The target is a CoA-binding domain-containing protein from Bacteroidota.

Target sequence: MGKTLIIGASSDTGRYSYLAAQELLAYGHEIELIGRKPDVIFGKKIETQKKDFEDIDTVTLYISDKFQPEYYKYVVSLNPRRVIFNPGTENPEFEELLIQNDIHVEEACTLVMLKTGQY

Starting nanobody, numbered sequentially along the chain: EVQLLESGGGEVQPGGSLRLSCAASGFTVSSYFMSWYRQAPGKQREWVSTIFTDGITFYAESVKGRFTISRDNAKNTLYLQMSSLRAEDTAVYYCAAISATDFGGGYPKYWGQGTLVTVKP

Predicted starting complex, target first:
């Protein structure tokens, strides 16, 4: 069972990316976190740099399409099985790039997928 | 114009129950991610519960099993049924909303004014 990387992680407990980190752990998934502000939540560091994580199965995006271009090469280089575009993060350009690199694309809410057993 | 108006707060004894209501206008509650947040005196506002557009619900660990979020689409109203109330549930409770297209992993965009729940010692 590989790790889930959250891009757009936050220590703000009112943000849905925080809730996603919490629920991923509650469902037994390992996580890695990239966000704009350094912090530690749930014992994991929020990295502000594009760290070369190993064993990333899933990347889940909590940043809007305008902030995604700097991540295109990085996410492809991680070679995840899939990338999840949460509502409001859909990006046809990035999705096409991922498909061209044999990475599965899902437009879905991570929280809903966890609750319904589809994660 | 989007508006959210909470009601149903009040004083209650420990172990008691309250039902909070949030009347929404300017949008349809079933097409938004609807949430309850709360803020105790001197504390940060914290997430309580969310109901998604497809009806799936999530709860903070501190309220799981005691609180139930629901909506009535015909009345365009969000509810929070609170039971087994404890002193630590004392807070101003806020209704909040964000559309799926504006979600992006951020905070809810629209907020009510809040309704006070006081659990007596």
């Amino acid at each position: 069972m590989g790790k889930t990387l959250i891009i757009g992680a936050s220590s703000d407990t009112g943000r849905y990316s925080y809730l996603a980190a919490q629920e991923l752990l509650a469902y037994g998934h390992e996580i890695e976190l990239i966000g704009r502000k350094p912090d530690v939540i749930f014992g994991k560091k929020i990295e502000t740099q594009k760290k070369d994580f190993e064993d990333i199965d899933t990347v889940t995006l909590y940043i809007s399409d305008k902030f995604q271009p700097e991540y295109y090469k990085y996410v492809v280089s991680l070679n995840p099985r899939r990338v999840i575009f949460n509502p409001g993060t859909e990006n046809p350009e990035f999705e096409e790039l991922l498909i061209q690199n044999d990475i599965h694309v899902e437009e879905a809410c991570t929280l809903v997928m966890l609750k319904t057993g589809q994660y | 114009e989007v508006q959210l108006l909470e009601s149903g707060g009040g004083e209650v004894q420990p172990g008691g129950s309250l039902r909070l209501s949030c009347a929404a206008s300017g949008f349809t509650v079933s097409s938004y991610f609807m949430s309850w947040y709360r803020q105790a005196p001197g504390k940060q506002r914290e997430w309580v519960s969310t109901i998604f557009t497809d009806g799936i619900t999530f709860y903070a660990e501190s309220v799981k099993g005691r609180f139930t979020i629901s909506r009535d689409n015909a009345k365009n109203t969000l509810y929070l049924q609170m039971s087994s109330l404890r002193a630590e549930d004392t807070a101003v409770y806020y209704c909040a909303a964000i559309s799926a297209t504006d979600f992006g992993g951020g905070y809810p965009k629209y907020w009510g004014q809040g309704t006070l729940v006081t659990v007596k010692p």

All structures and changes in binding described here are predicted by computation, and none has been measured in a laboratory.

## Variant 1: positions 58 and 101

F58→M/T101→R is expected to enhance affinity over the starting nanobody. In the binder's CDR2, F58 lies against target E23, L111 and K115, and the more flexible methionine keeps the contacts with E23 and L111. In CDR3, residue 101 only grazes target G88 as either threonine or arginine, while nearby binder F103 gains packing against target N86. Either mutation could be responsible, and both are carried forward in the current lead.

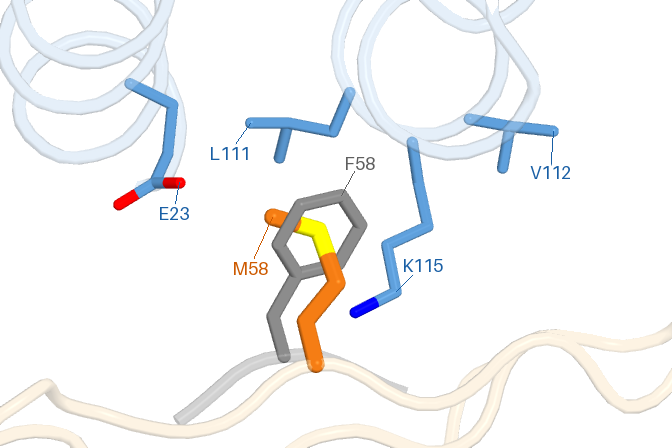
F58→M beside target E23, L111, V112 and K115, with the old side chain in gray, the new one in orange and target residues in blue. Each close-up shows one of several predicted models, with close polar atoms joined by dashes; the text goes by what most predictions agree on, which may be fewer bonds.

## Variant 2: positions 101 and 103

R101→S/F103→L is expected to reduce affinity, so the current lead stays. Binder F103 spreads its ring across target Y16, Y62, N86, P87 and C109, whereas leucine reaches only Y16 and P87. Binder Y107 also loses its hydrogen bond to target D12. Since residue 101 remains at the fringe of the interface, the missing ring is the likelier cause, though this pair does not isolate it.

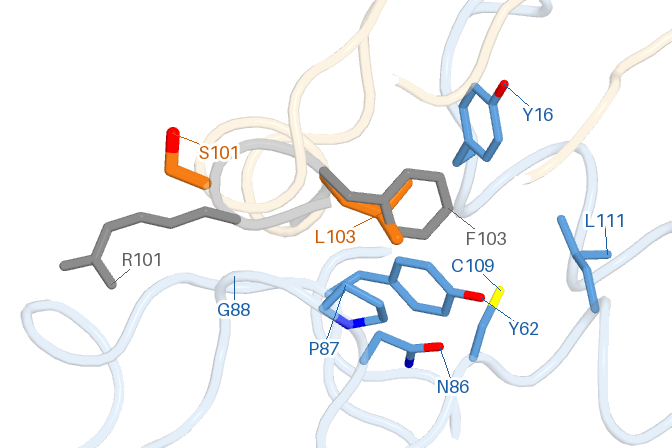
F103→L and R101→S, with target residues including Y16, Y62, P87 and G88.

## Variant 3: positions 54 and 107

With D54→T/Y107→G, affinity is expected to fall, and neither mutation is kept. Binder Y107 hydrogen-bonds to target D12 and rests against D12, G14 and R15, while glycine only skims this region. Threonine at binder position 54 gives up a faint contact with target V112. Losing the tyrosine's contacts with nothing in return may be the cost, but the threonine could also contribute.

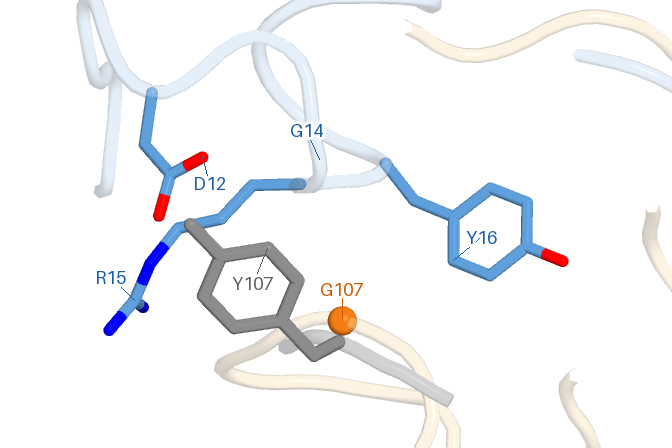
Y107→G next to target D12, G14, R15 and Y16.

## Variant 4: positions 50, 103, 106 and 108

T50→F/F103→V/G106→I/P108→N is expected to reduce affinity sharply and is discarded. The variant yields no reliable model of the complex, so only the old contacts can guide us. All the mutated residues border target Y16: binder T50 hydrogen-bonds to it, F103 and P108 press against it, and G106 brushes it. Changing size and polarity on so many sides of one tyrosine plausibly spoils its fit.

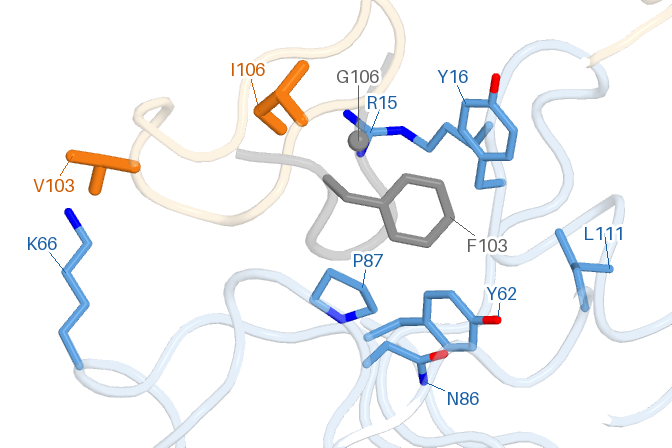
F103→V and G106→I, with the variant laid onto the earlier design's pose near target R15, Y16, Y62 and P87.

## Variant 5: positions 98, 104, 105 and 107

I98→V/G104→A/G105→S/Y107→G is expected to enhance affinity and becomes the current lead. Binder V98 settles against target Y16, which isoleucine hardly reached. Binder A104 keeps the backbone hydrogen bond to target P87 and adds packing against Y62. The backbones of binder S105 and G106 now bond to target R15 and Y16, respectively.

In exchange, binder Y37, T50 and residue 107 lose their hydrogen bonds to target G14, Y16 and D12, respectively. Notice that Y107→G also appears in variant 3. The new CDR3 contacts may compensate for it here, which shows why a mutation must be judged together with its companions.

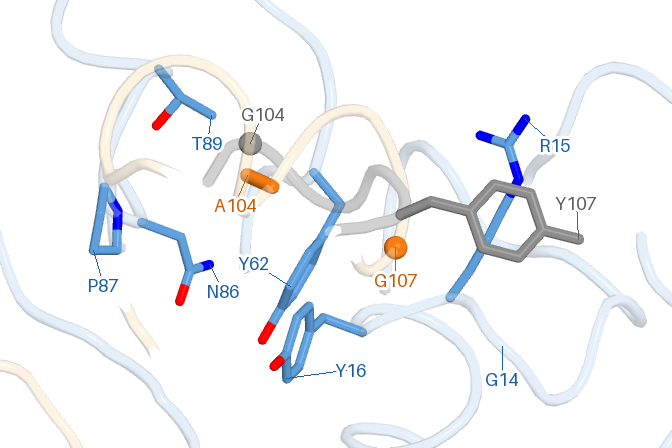
G104→A and Y107→G among target residues including R15, Y16, Y62 and P87.

## Variant 6: positions 33 and 35

A large reduction in affinity is expected from F33→D/S35→A, which is set aside. In CDR1, F33 covers target P87, but aspartate engages target Y16 instead. Alanine cannot make binder S35's hydrogen bond to that tyrosine. A backbone hydrogen bond between binder A100 and target G88 also disappears. Aromatic rings pack well against proline, so placing a charge here is a plausible liability, even though the aspartate finds a hydrogen-bond partner.

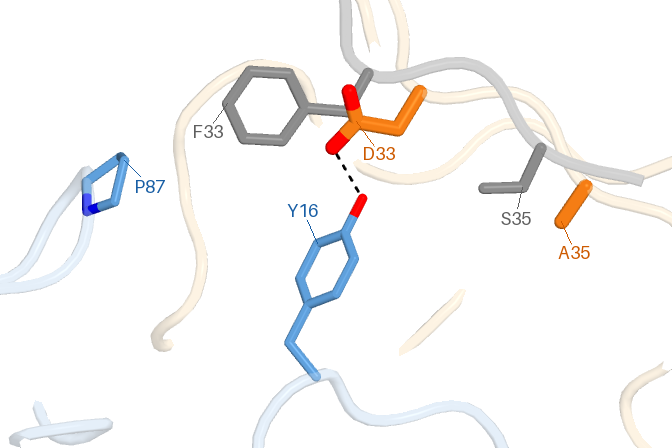
F33→D and S35→A with target Y16 and P87.

## Variant 7: position 103

F103→I alone is expected to reduce affinity, and the current lead keeps its phenylalanine. Isoleucine still meets target Y16 and P87 but no longer reaches C109. The effect spreads: binder F33, A100 and A104 lose their contacts with target P87, G88 and Y62, respectively. Hydrophobicity alone seems insufficient at this position, where a longer, flat ring may also help seat its neighbors.

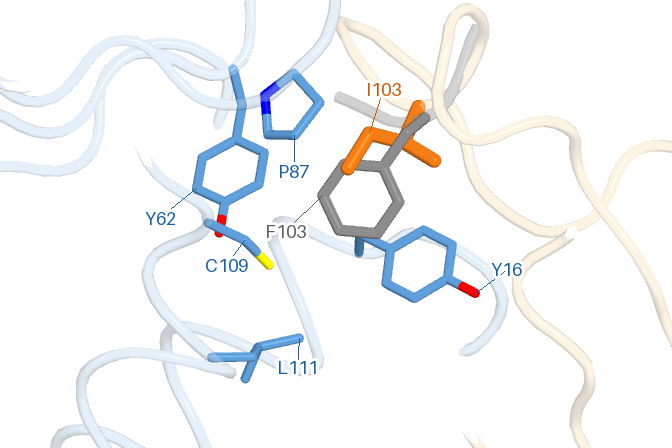
F103→I amid target Y16, Y62, P87, C109 and L111.

## Variant 8: positions 105 and 108

S105→M/P108→A is expected to lower affinity and is not retained. Methionine finds new packing against target I63, S64 and G88, but the backbone hydrogen bond to target R15 is lost. Alanine gives up the proline's contact with target Y16, and the backbone bonds from binder A100 and G106 to the target vanish too. The added side-chain contact apparently does not repay what the rest of CDR3 loses.

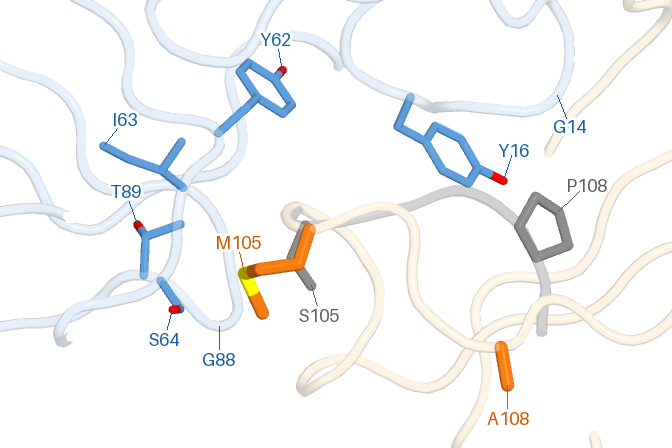
S105→M and P108→A, with target residues including Y16, I63, S64 and G88.

## Variant 9: positions 52, 57, 104 and 107

For F52→D/T57→V/A104→S/G107→S, the expectation is greatly reduced affinity, leaving the current lead unchanged. The binder cannot be placed on the target with confidence. In the current lead, F52 covers a hydrophobic patch formed by target C109, L111 and V112, which would be a poor setting for a charged aspartate. That is a reasonable suspect, although the other mutations cannot be cleared.

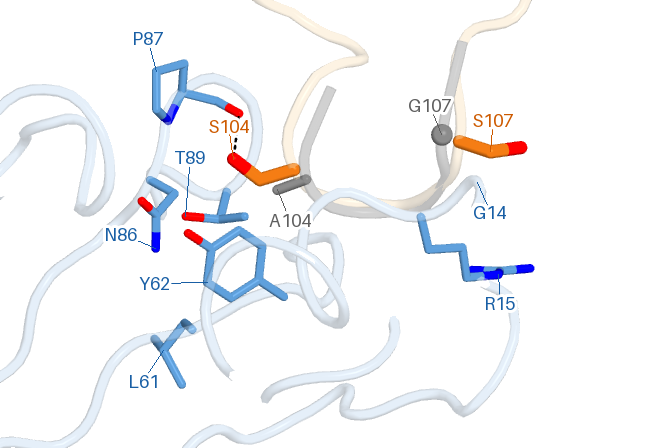
A104→S and G107→S, with target residues including G14, R15, Y62 and P87.

## Variant 10: positions 52, 101, 103 and 105

F52→M/R101→Y/F103→V/S105→I is expected to reduce affinity substantially and is dropped. Neither M52 nor V103 in the binder reaches target C109, as both phenylalanines do. Binder I105 trades the backbone bond to target R15 for packing against S64 and G88, while binder Y101 makes only glancing contact. The pattern echoes variants 7 and 8, including the loss of binder A100's bond to target G88, so several penalties may be adding up.

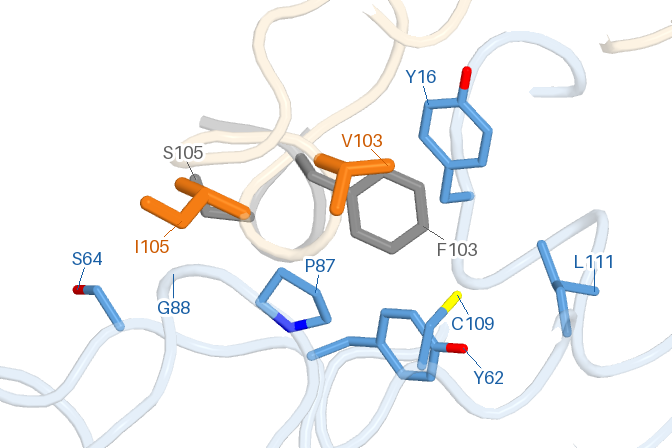
F103→V and S105→I, with target residues including Y16, S64, P87 and C109.

## Variant 11: position 107

Reduced affinity is expected for G107→Q, so glycine stays. Glutamine restores a hydrogen bond to target D12 and lies along R15, and binder T50 regains its bond to target Y16. However, that tyrosine loses its backbone bond with binder G106 and its packing with binder P108. In this version of CDR3, a long side chain at 107 may make its own contacts at its neighbors' expense.

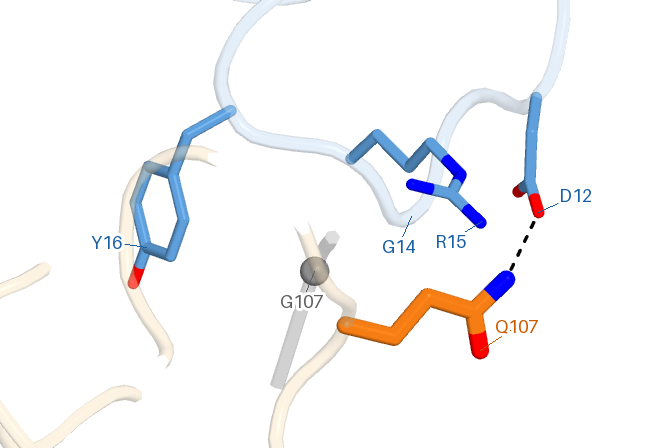
G107→Q beside target D12, G14, R15 and Y16.

## Variant 12: position 35

S35→L is expected to reduce affinity severely and is rejected. No dependable bound arrangement emerges. Binder S35 hydrogen-bonds to target Y16 in the current lead, and leucine both removes the hydroxyl and adds bulk. Crowding of the tyrosine is a plausible explanation, though this variant alone cannot separate the two effects.

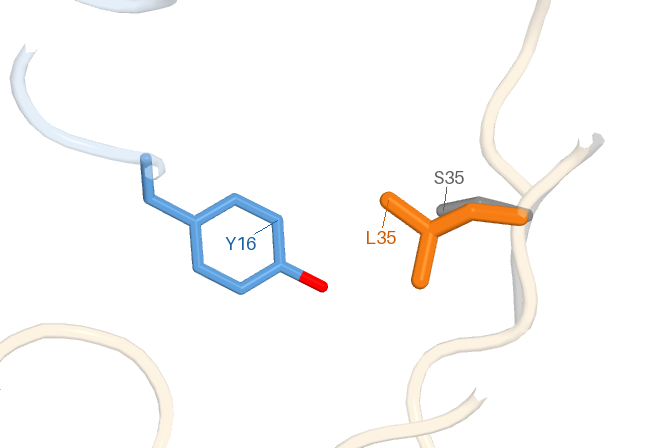
S35→L next to target Y16.

## Variant 13: position 98

V98→M brings a steep drop in expected affinity, and valine is retained. Both side chains contact target Y16, but with methionine, binder G106 and P108 lose their hold on that residue and binder A100 loses its bond to target G88. Hydrogen bonds regained by binder Y37 and T50 apparently do not compensate. The longer side chain may nudge CDR3 out of position, again suggesting limited room around the tyrosine.

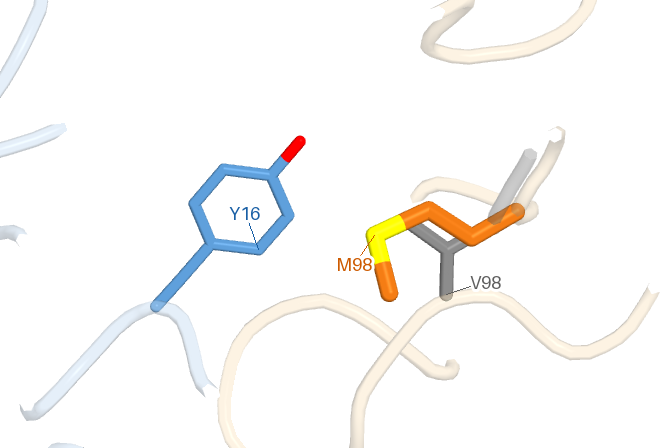
V98→M with target Y16.

## Variant 14: positions 58 and 106

M58→W/G106→Y is expected to leave affinity about the same, so the current lead stands. Tryptophan keeps the methionine's present contacts with target E23, L111 and K115 and extends to Y27. Binder Y106 only grazes target R15 and lacks the glycine's backbone bond to target Y16. Elsewhere in the binder, Y37 and T50 gain hydrogen bonds to the target while S35 and A104 lose them. Gains and losses may cancel, and both positions appear to have room for large residues.

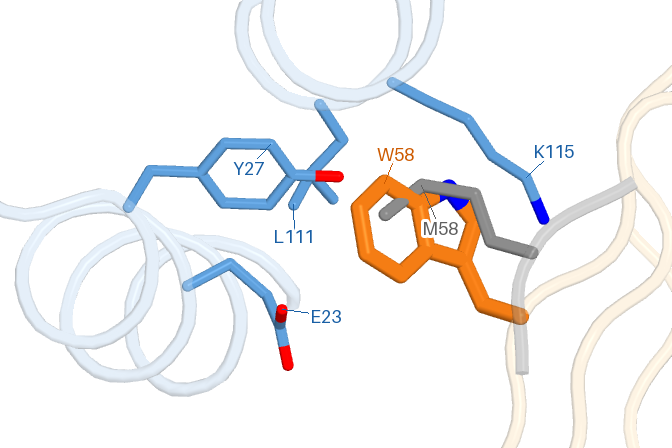
M58→W alongside target E23, Y27, L111 and K115.

## Variant 15: positions 103 and 107

F103→W/G107→I is expected to reduce affinity greatly and goes no further. The modelled complex is too uncertain for new contacts to be read. Tryptophan may be too large for the space that binder F103 fills between target Y16, P87 and C109. Isoleucine at 107 could also disturb the loop, as glutamine seems to do, so the blame cannot be assigned.

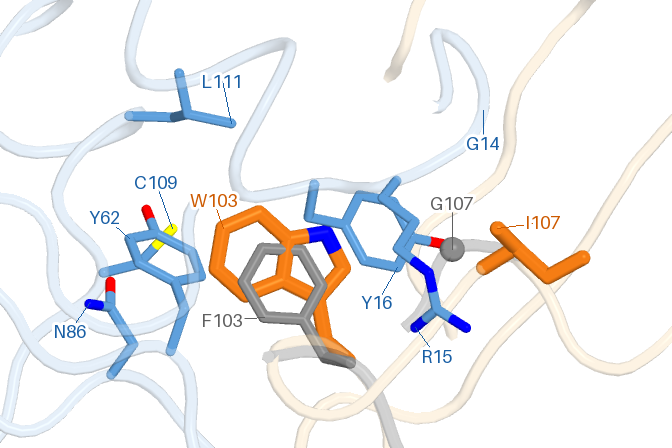
F103→W and G107→I, with target residues including R15, Y16, Y62 and C109.

## Variant 16: position 54

D54→N is expected to enhance affinity, and it joins the current lead. Aspartate and asparagine alike make only slight contact with target V112. Around target Y16, binder T50 regains its hydrogen bond, while binder S35 and G106 lose theirs and V98 loses its packing. These contacts do not explain the gain. Removing a negative charge beside a hydrophobic patch may help, but that remains a guess.

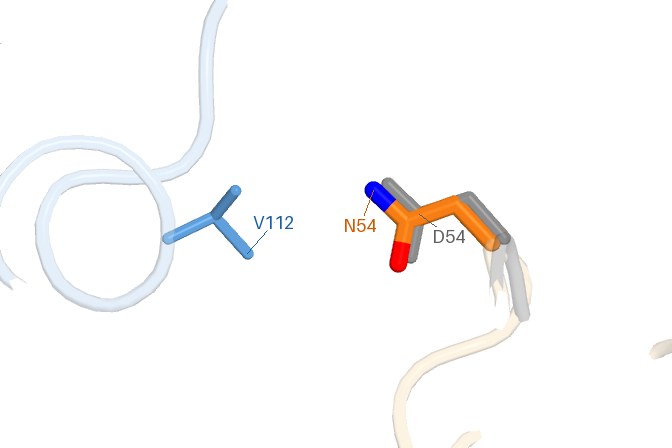
D54→N near target V112.

## Variant 17: positions 33 and 106

Enhanced affinity is expected from F33→Y/G106→V, and both mutations are kept. Tyrosine preserves the aromatic contact with target P87. Binder V106 forms a backbone hydrogen bond to target R15, which glycine only brushed. The backbone of binder A104 switches its bond from target P87 to R15, and binder S105 gains packing against target I63 and S64. Arginine can donate hydrogen bonds to several backbone carbonyls at once, so a loop gathered around it may account for the gain, though neither mutation is tested alone.

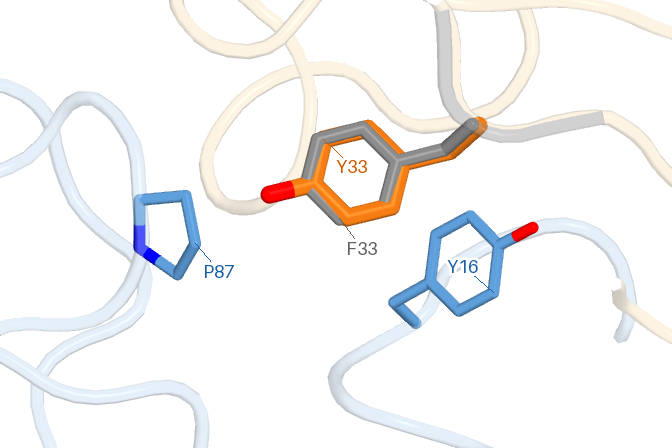
F33→Y with target Y16 and P87.

## The resulting design

Variant 17 is the best design overall, with predicted affinity far above that of the starting nanobody. It carries F33→Y/D54→N/F58→M/I98→V/T101→R/G104→A/G105→S/G106→V/Y107→G, accumulated from variants 1, 5, 16 and 17.

Final sequence: EVQLLESGGGEVQPGGSLRLSCAASGFTVSSYYMSWYRQAPGKQREWVSTIFTNGITMYAESVKGRFTISRDNAKNTLYLQMSSLRAEDTAVYYCAAVSARDFASVGPKYWGQGTLVTVKP

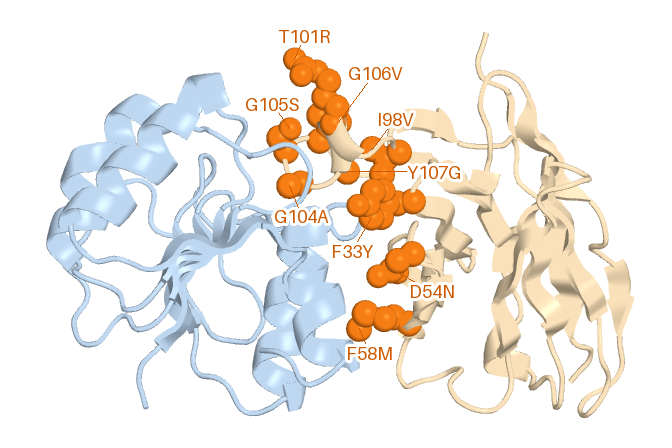
The whole final complex, with the target in pale blue, the binder in pale orange and side chains that differ from the start as orange spheres.

## What this target wants from a binder

The predictions favor a binder that surrounds target Y16 without crowding it. Binder T50 supplies a hydrogen bond, and F103 and P108 supply packing. Nearby positions 35 and 98 do well with compact serine and valine, whereas leucine at 35 or methionine at 98 is enough to reduce predicted affinity sharply. Phenylalanine is preferred at 103: every variant replacing it fares worse, although only isoleucine is tested alone.

They also favor an aromatic residue at binder position 33 against target P87, and binder F52 over target C109, L111 and V112. Binder M58 adjoins that patch and appears able to accept more bulk, while neutral asparagine is preferred to aspartate at 54. Framework residues Y37 and W47 contact target G14 and L19, respectively, but are never varied.

In CDR3, the favored arrangement uses the backbone, with A104, S105 and V106 bonding to target R15 and binder A100 to target G88. Small residues at 104, 105 and 107 accompany that fit. The predictions argue against extra bulk beside target Y16, aspartate in place of the binder's interface aromatics, and larger side chains that gain contacts while costing the loop its backbone hydrogen bonds.